# A nanobody against a 3-keto-disaccharide hydrolase domain-containing protein

The target is a 3-keto-disaccharide hydrolase domain-containing protein from Verrucomicrobiota.

Target sequence: MRTRLSALLLGLATLGAADAPKTLSEAPATLLAQTDKLVGADEMTKGSPALAWKIAKGRWERTTLGTSGAELPADKNNAVIRLPVKLESFVLAFDVRLDGAASLAFTINNAKEQLARVIIAPTHVSLRRDDYDGNGPEKAFTLFTQPMSIDAGTWHTVVFEMVGDTVVLTVDGKISGWGSEPAYAKEIRANPGFHIDGTFATVRNVRLWTAKAEPKPTWAEKKGALPRPLEKPRK

Starting nanobody, numbered sequentially along the chain: DVQLQASGGGSVQAGGSLRLSCVASQNKGPIIYMGWYRQVPGSQRERVALIFADVLYYAGSVEGRFTISRDNAKNSIYLQMNNLKPEDSAVYYCRAFTDGIYWGQGTQVTVSS

Structure prediction before any mutation:
Amino acid sequence: MRTRLSALLLGLATLGAADAPKTLSEAPATLLAQTDKLVGADEMTKGSPALAWKIAKGRWERTTLGTSGAELPADKNNAVIRLPVKLESFVLAFDVRLDGAASLAFTINNAKEQLARVIIAPTHVSLRRDDYDGNGPEKAFTLFTQPMSIDAGTWHTVVFEMVGDTVVLTVDGKISGWGSEPAYAKEIRANPGFHIDGTFATVRNVRLWTAKAEPKPTWAEKKGALPRPLEKPRK
Amino acid sequence: DVQLQASGGGSVQAGGSLRLSCVASQNKGPIIYMGWYRQVPGSQRERVALIFADVLYYAGSVEGRFTISRDNAKNSIYLQMNNLKPEDSAVYYCRAFTDGIYWGQGTQVTVSS
Repeated sequence: MRTRLSALLLGLATLGAADAPKTLSEAPATLLAQTDKLVGADEMTKGSPALAWKIAKGRWERTTLGTSGAELPADKNNAVIRLPVKLESFVLAFDVRLDGAASLAFTINNAKEQLARVIIAPTHVSLRRDDYDGNGPEKAFTLFTQPMSIDAGTWHTVVFEMVGDTVVLTVDGKISGWGSEPAYAKEIRANPGFHIDGTFATVRNVRLWTAKAEPKPTWAEKKGALPRPLEKPRK
Repeated sequence: DVQLQASGGGSVQAGGSLRLSCVASQNKGPIIYMGWYRQVPGSQRERVALIFADVLYYAGSVEGRFTISRDNAKNSIYLQMNNLKPEDSAVYYCRAFTDGIYWGQGTQVTVSS
């Protein structure tokens, strides 16, 4: 058998470097979401097929490592890239490497405002509810934070899940937190994106899946084993 | 693997100029981002200048005096250092970001009062 399949298997063996990613079509492990259909996948590397990313701010460059972003000095604001899609329940996964940036955030919006974000910083990872109504006394606050060292030049995996009123963050397959906001169940979700504070950080292997409206049957048990979400400050 | 070779250091009087060079030994296509760092004994390396794609970044202490540039055909970057001050004395290192992170060997810069 001298087919292209044999060459592909030999090519995978040749690519057998420890850092080679698994197929981007494989759904990540989840705690909350029943992962459904693949919406899109992007290695984020030079020469690989790209999703329809829109650069809102900063300088972004596809490299052999992934897509790196940095603030432009004149912007005096984070570098921002977004994927212009609308979502219901979903799962998003990516790898991130900090190389001098103060942080990388993943964000998900409603039609106008940011709903939630994941923050990856040298000193911690966190999950935050944003001030998505823009007009009221609603303020952003942290749902979950884990102090940890994120060393420059190291890769970390991130999985974000959003189903109904609930969000889940998992970092490196083992550091998980969650939170709930009743208003999330009513919001249209849109334009998942990355914000980079400083110069620079790199993302790769972005995958976006739909999820079923119902959480996994095991979610209630898994939730009980996770840290309780932080509460909105009363004052 | 990429080998980086830095050169162009030396001694100069305050107010003088030096030009550092850093050559990558293997051509794996254009080097998208490279930088210059410096270190005085007992301190950590600090970033002096960085090229990221077509954008240039400088430490505040060298802005307006130093210029980073590159020659993609030679896989090289340069640091033109003008109006040198004694505080600029350090070992200067180049760093490249390609399929990995690579450091050059240092080149000493000494600025006399």

All complexes here are computer models, and the binding outcomes drawn from them are predictions, not measurements.

## The CDR2 and CDR3 loops

The first mutant, D54W+F97Y, replaces an acid in the binder's CDR2 with a large ring and adds a hydroxyl in CDR3. The starting design, the incumbent for now, has no reliable placement on the target, so the old residues' partners are unknown. With D54W+F97Y, this binder is predicted to hold the target more loosely. Its placement is also uncertain, and neither substitution can be blamed alone.

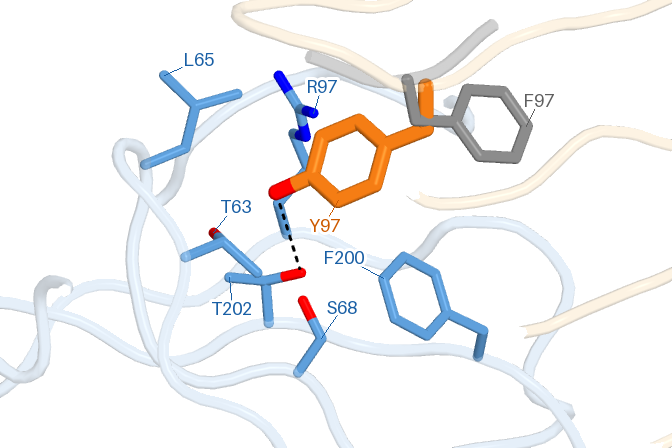
F97Y, with the old side chain in gray, the new one in orange, and target T63, L65, S68, R97, F200 and T202 in blue. Each close-up shows one of several predicted models, with close polar atoms joined by dashes; the text goes by what most predictions agree on, which may be fewer bonds.

Y57F removes the hydroxyl from a CDR2 tyrosine whose contacts are likewise undefined. By prediction, Y57F is likely a setback. The mutant settles into no clear binding mode, so contacts cannot explain the loss.

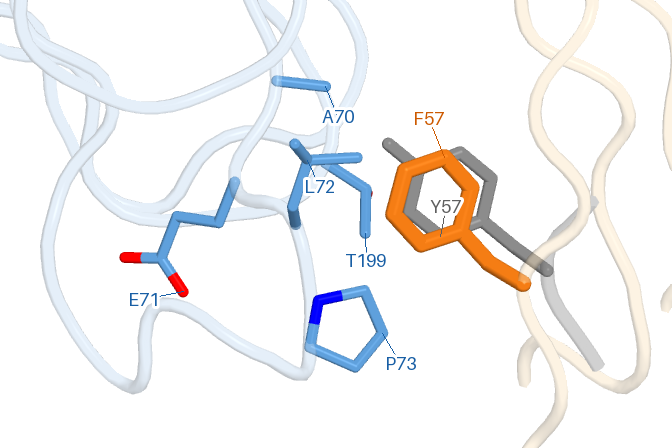
Y57F beside target A70, E71, L72, P73 and T199.

F52W+F97P enlarges a CDR2 ring and exchanges a CDR3 ring for proline, both at positions with no established partners. In the F52W+F97P mutant, modeled recognition of the target is poorer. Added bulk or a constrained backbone could be responsible, but the complex is too uncertain to say.

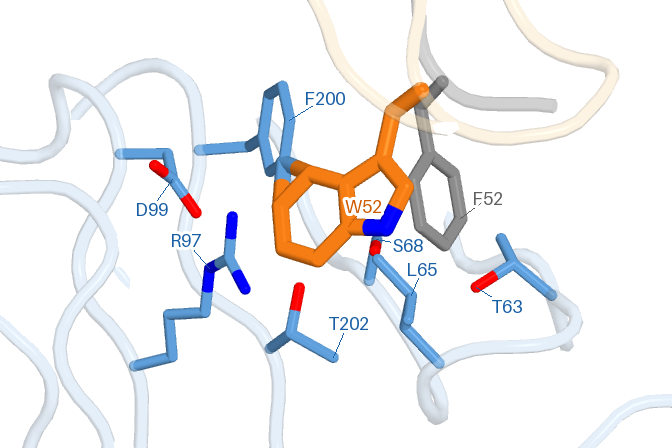
F52W, with the old binder laid onto the new pose, near target T63, L65, S68, R97, D99 and F200.

V55I+D99P lengthens a CDR2 side chain and puts proline in place of a CDR3 acid, again with no dependable earlier contacts. Here V55I+D99P lowers predicted binding. No trustworthy geometry emerges to show why, and the starting design remains the incumbent.

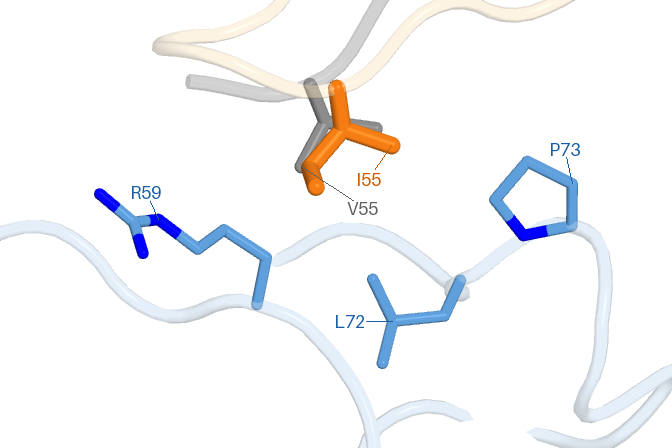
V55I beside target R59, L72 and P73.

## Position 33 in CDR1

Y33F takes the hydroxyl off a CDR1 tyrosine that cannot yet be located against the target. The model says Y33F strengthens the interface. The binder now adopts a well-defined pose, with F33 against E61, T63, S68 and F200 on the target's strands. A plain ring may suit this spot because a buried hydroxyl is costly without a good hydrogen-bond partner. Y33F is carried forward.

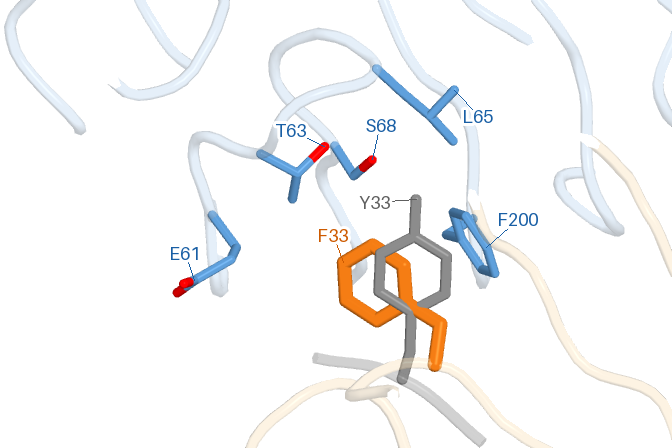
Y33F among target E61, T63, L65, S68 and F200.

## CDR3 and the target surface around R97

T98G+I101S shrinks two CDR3 residues. In the incumbent, T98 only grazes target L65 and R97, while I101 rests on target G153. Toward the target, T98G+I101S is predicted to be a worse binder than the incumbent.

G98 makes a backbone hydrogen bond to target R97, but S101 finds no lasting partner. Binder F33 loses target T63 and S68, and binder F52 trades target G69 for E61. Losing the isoleucine's nonpolar contact may outweigh the new bond, although this mutant does not separate the substitutions.

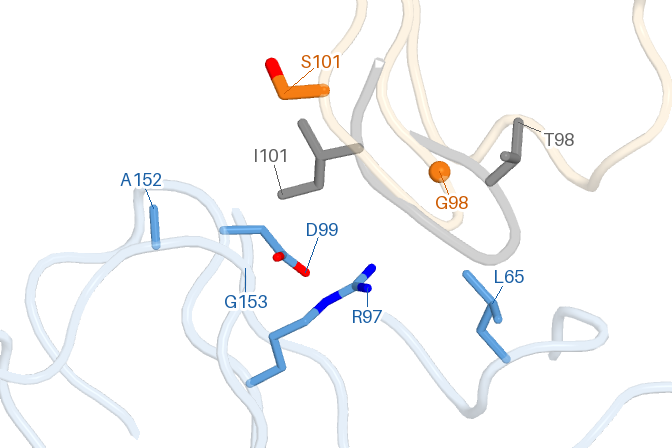
T98G+I101S with target L65, R97, D99, A152 and G153.

F97R puts a positive charge in place of the binder ring that lies against target D99 and F200. With F97R, this binder is expected to hold the target far more loosely. The model can no longer place it reliably, which suggests that the ring's packing helps seat CDR3.

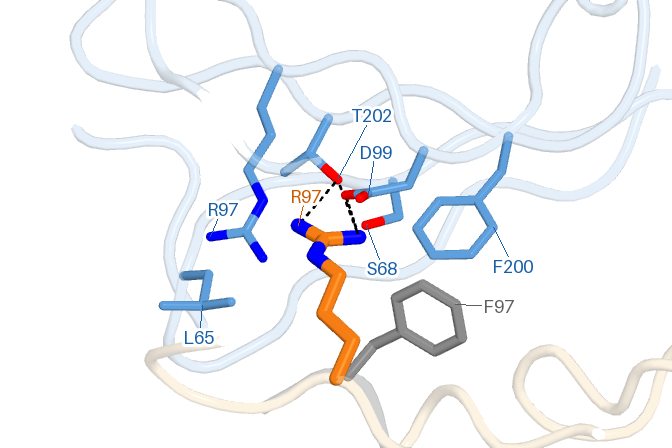
Binder F97R near target L65, S68, R97, D99, F200 and T202.

## The aromatic residues of CDR2

F52Y+Y57S adds a hydroxyl to one ring and removes another ring altogether. Binder F52 touches target R59, S68, G69, A70 and F200. Binder Y57 hydrogen-bonds to the backbone of target E71 and leans on E71, P73 and T199. F52Y+Y57S is likely a major setback, according to the model. The defined pose disappears, and either burying a hydroxyl at 52 or emptying the space at 57 could account for it.

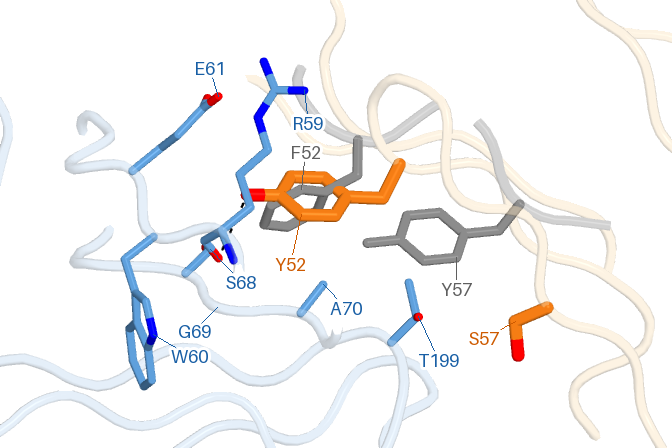
F52Y+Y57S with target R59, W60, E61, S68, G69, A70 and T199.

Y57V changes only the tyrosine that meets target E71, P73 and T199. In the Y57V mutant, computed recognition of the target is far poorer, and no dependable pose remains. Valine lacks a hydrogen-bonding side chain and is probably too short to cover the same surface. Together with the earlier Y57F result, this suggests that both ring and hydroxyl matter.

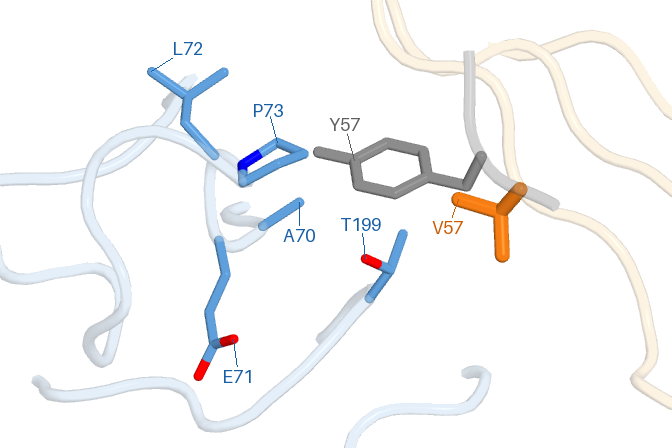
Y57V beside target A70, E71, L72, P73 and T199.

## CDR1 and CDR3 side by side

G29D+T98G adds an acid to CDR1 and removes a CDR3 side chain. G29 has no persistent target contact, and T98 brushes target L65 and R97. Here G29D+T98G raises predicted binding, and both substitutions join Y33F in the incumbent.

D29 also lacks a steady partner, while G98 forms a backbone hydrogen bond to target R97. Binder I32 now meets target T63 and L65, and F33 lets go of T63. Glycine's flexibility may let the backbone reach R97, but an indirect effect of D29 cannot be excluded. Since T98G appears in both this gain and the earlier loss, I101S looks the likelier cause of that loss.

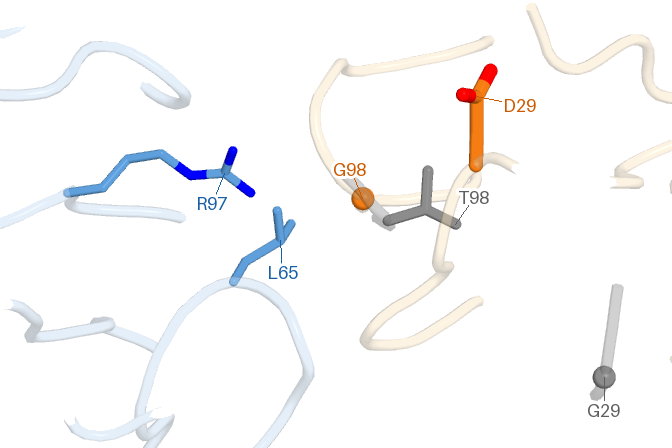
G29D+T98G with target L65 and R97.

F97R is now made in this incumbent, where binder F97 contacts target D99. The model says F97R greatly weakens the interface. The binder's placement again becomes uncertain, so the new backbone bond next door apparently cannot compensate for the missing ring.

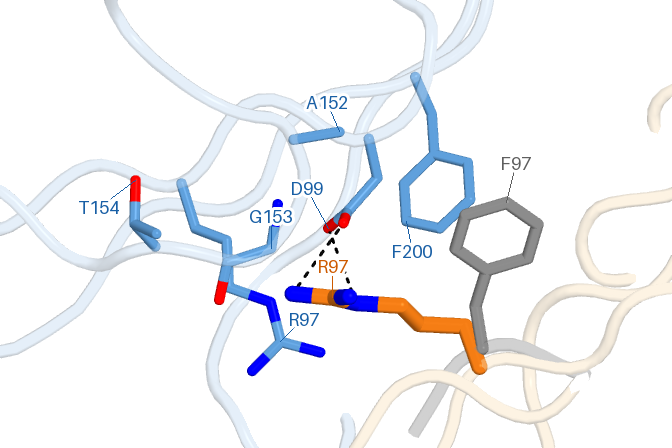
Binder F97R near target R97, D99, A152, G153, T154 and F200.

I31F enlarges a CDR1 residue that has no consistent contact with the target. The I31F mutant is predicted to be about as good a binder as the incumbent. F31 finds no regular partner either, which probably explains why the extra bulk matters little. I31 is retained.

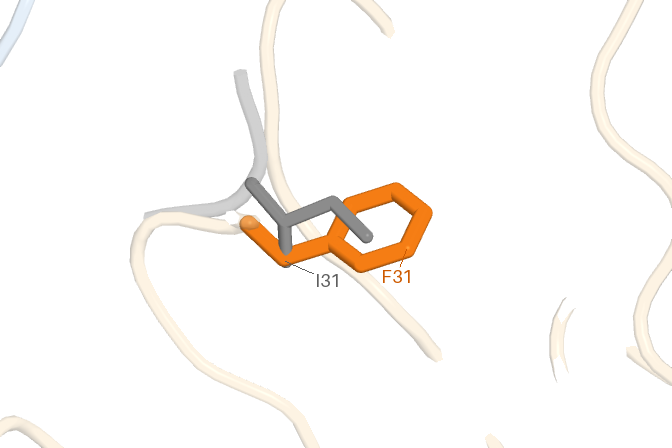
I31F, with no target residue close enough to be drawn.

## CDR2 and the target surface around R59

D54Y replaces the binder acid that forms a salt bridge with target R59. With D54Y, this binder is expected to hold the target much as the incumbent does. Y54 lies against R59, and binder F33 regains target T63. Aromatic rings pair well with arginine, so the new packing may offset the lost charge pair. The incumbent keeps D54.

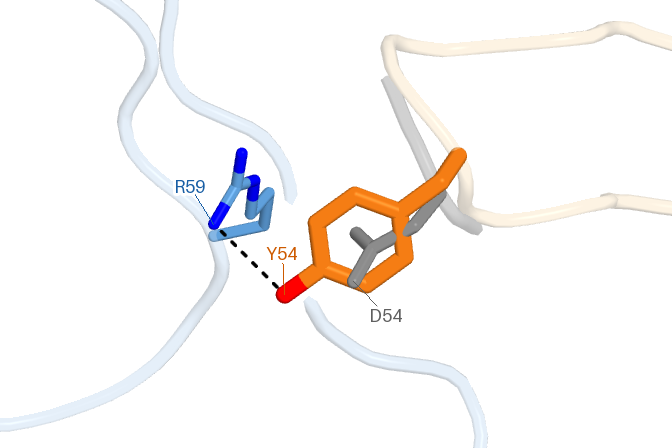
D54Y beside target R59.

F52D puts a short acid in place of the ring that now touches target R59, E61, S68, A70 and F200. By prediction, F52D is likely a severe setback. No clear binding mode survives. Although target R59 could offer a charge partner, aspartate probably gives up too much packing and may be repelled by target E61.

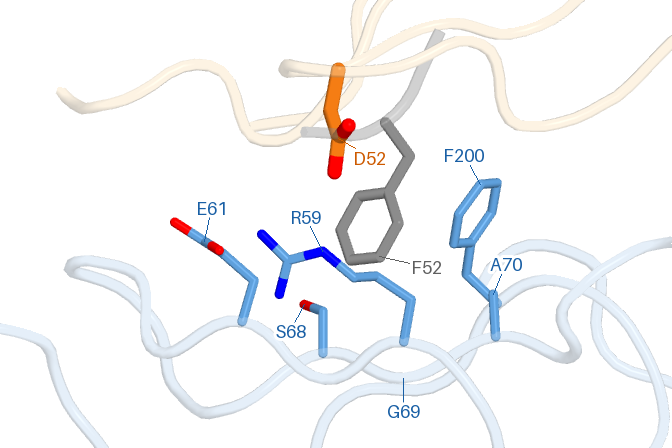
F52D, laid onto the earlier design's pose, among target R59, E61, S68, G69, A70 and F200.

F52W places a larger ring in that same patch of target R59, E61, S68, A70 and F200. In the F52W mutant, modeled recognition of the target is far poorer. The complex is again ill defined. Aromatic character alone seems insufficient, and the site probably fits phenylalanine's size and shape closely.

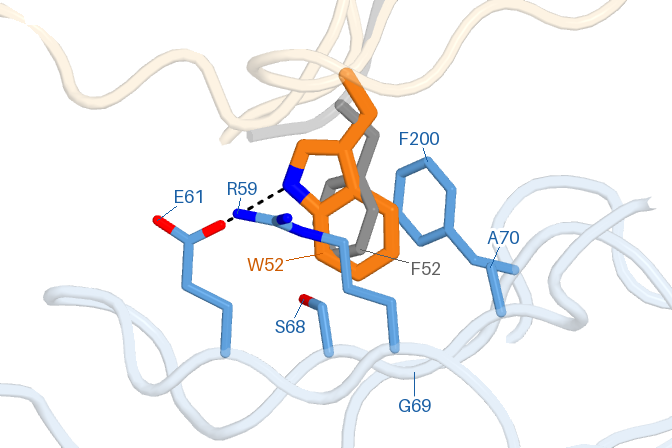
F52W among target R59, E61, S68, G69, A70 and F200.

## Charge and backbone in CDR3

D99E lengthens the binder's CDR3 acid, which makes only glancing contact with target L65 and R97. Here D99E raises predicted binding, and it enters the incumbent. E99 makes a backbone hydrogen bond to target R97, and binder F33 recovers target T63. The charge is unchanged and no new salt bridge appears, so the benefit may come from a loop shape that presents the backbone better.

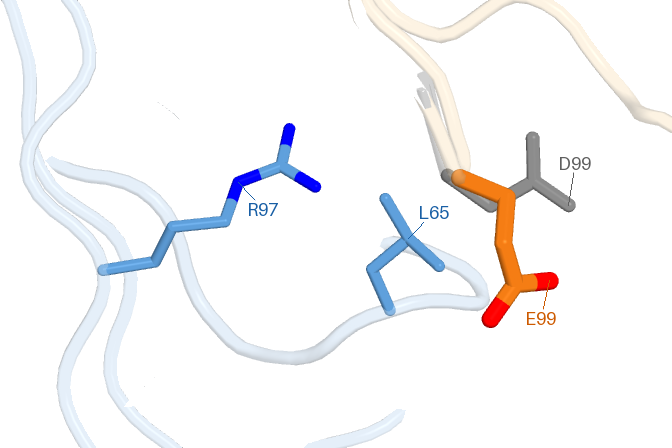
Binder D99E beside target L65 and R97.

F97R is made in the E99 background, where the binder's ring sits against target D99 and F200. The model says F97R greatly weakens the interface.

This time the contacts can be read: the new arginine forms a salt bridge with target D99, but also lies close to the positive charge of target R97. Binder F33 moves from target T63 and S68 to D99, and binder R47 loses its hydrogen bond to the backbone of target T199. Binder P30 gains target T64, and binder F52 gains target E61. Charge repulsion and the loss of ring packing probably outweigh these gains, which would also fit the earlier F97R results.

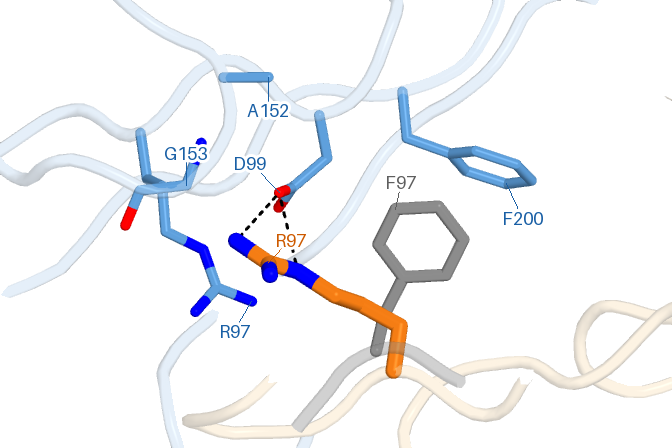
Binder F97R near target R97, D99, A152, G153 and F200.

## The whole interface

The best design overall is G29D+Y33F+T98G+D99E. It is predicted to bind far better than the start, with a confidently modeled interface.

Final sequence: DVQLQASGGGSVQAGGSLRLSCVASQNKDPIIFMGWYRQVPGSQRERVALIFADVLYYAGSVEGRFTISRDNAKNSIYLQMNNLKPEDSAVYYCRAFGEGIYWGQGTQVTVSS

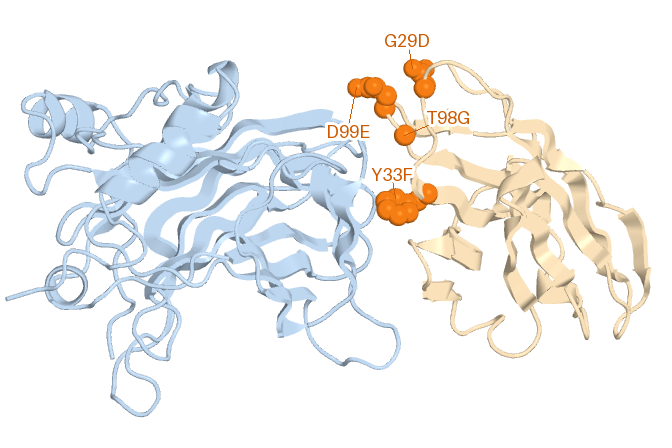
The final complex, with the target in pale blue, the binder in pale orange, and side chains that differ from the start as orange spheres.

## What the target wants from a binder

The predictions favor a nonpolar cluster around target F200, supplied by binder F33, L50, F52 and F97. Phenylalanine is preferred to tyrosine at 33, to aspartate or tryptophan at 52, and to arginine at 97. At binder position 57 they favor tyrosine, which both covers target P73 and T199 and hydrogen-bonds to the E71 backbone.

In CDR3, the favored design uses G98 and E99 to make backbone hydrogen bonds to target R97, and keeps the nonpolar I101 against target A152 and G153. Binder I32 covers target T63 and L65, binder A53 and V55 both meet target R59, and framework R47 hydrogen-bonds to target T199, though none of these is tested alone. There is some freedom at binder position 54, where an acid or a tyrosine can engage R59, and at 31, which makes no lasting contact.

The predictions argue against replacing the rings at 52 and 97 with charged residues, even when an opposite charge lies nearby, and against enlarging 52 or shortening 57. Prolines in CDR3 and serine at 101 also look unfavorable, though that evidence comes only from paired substitutions.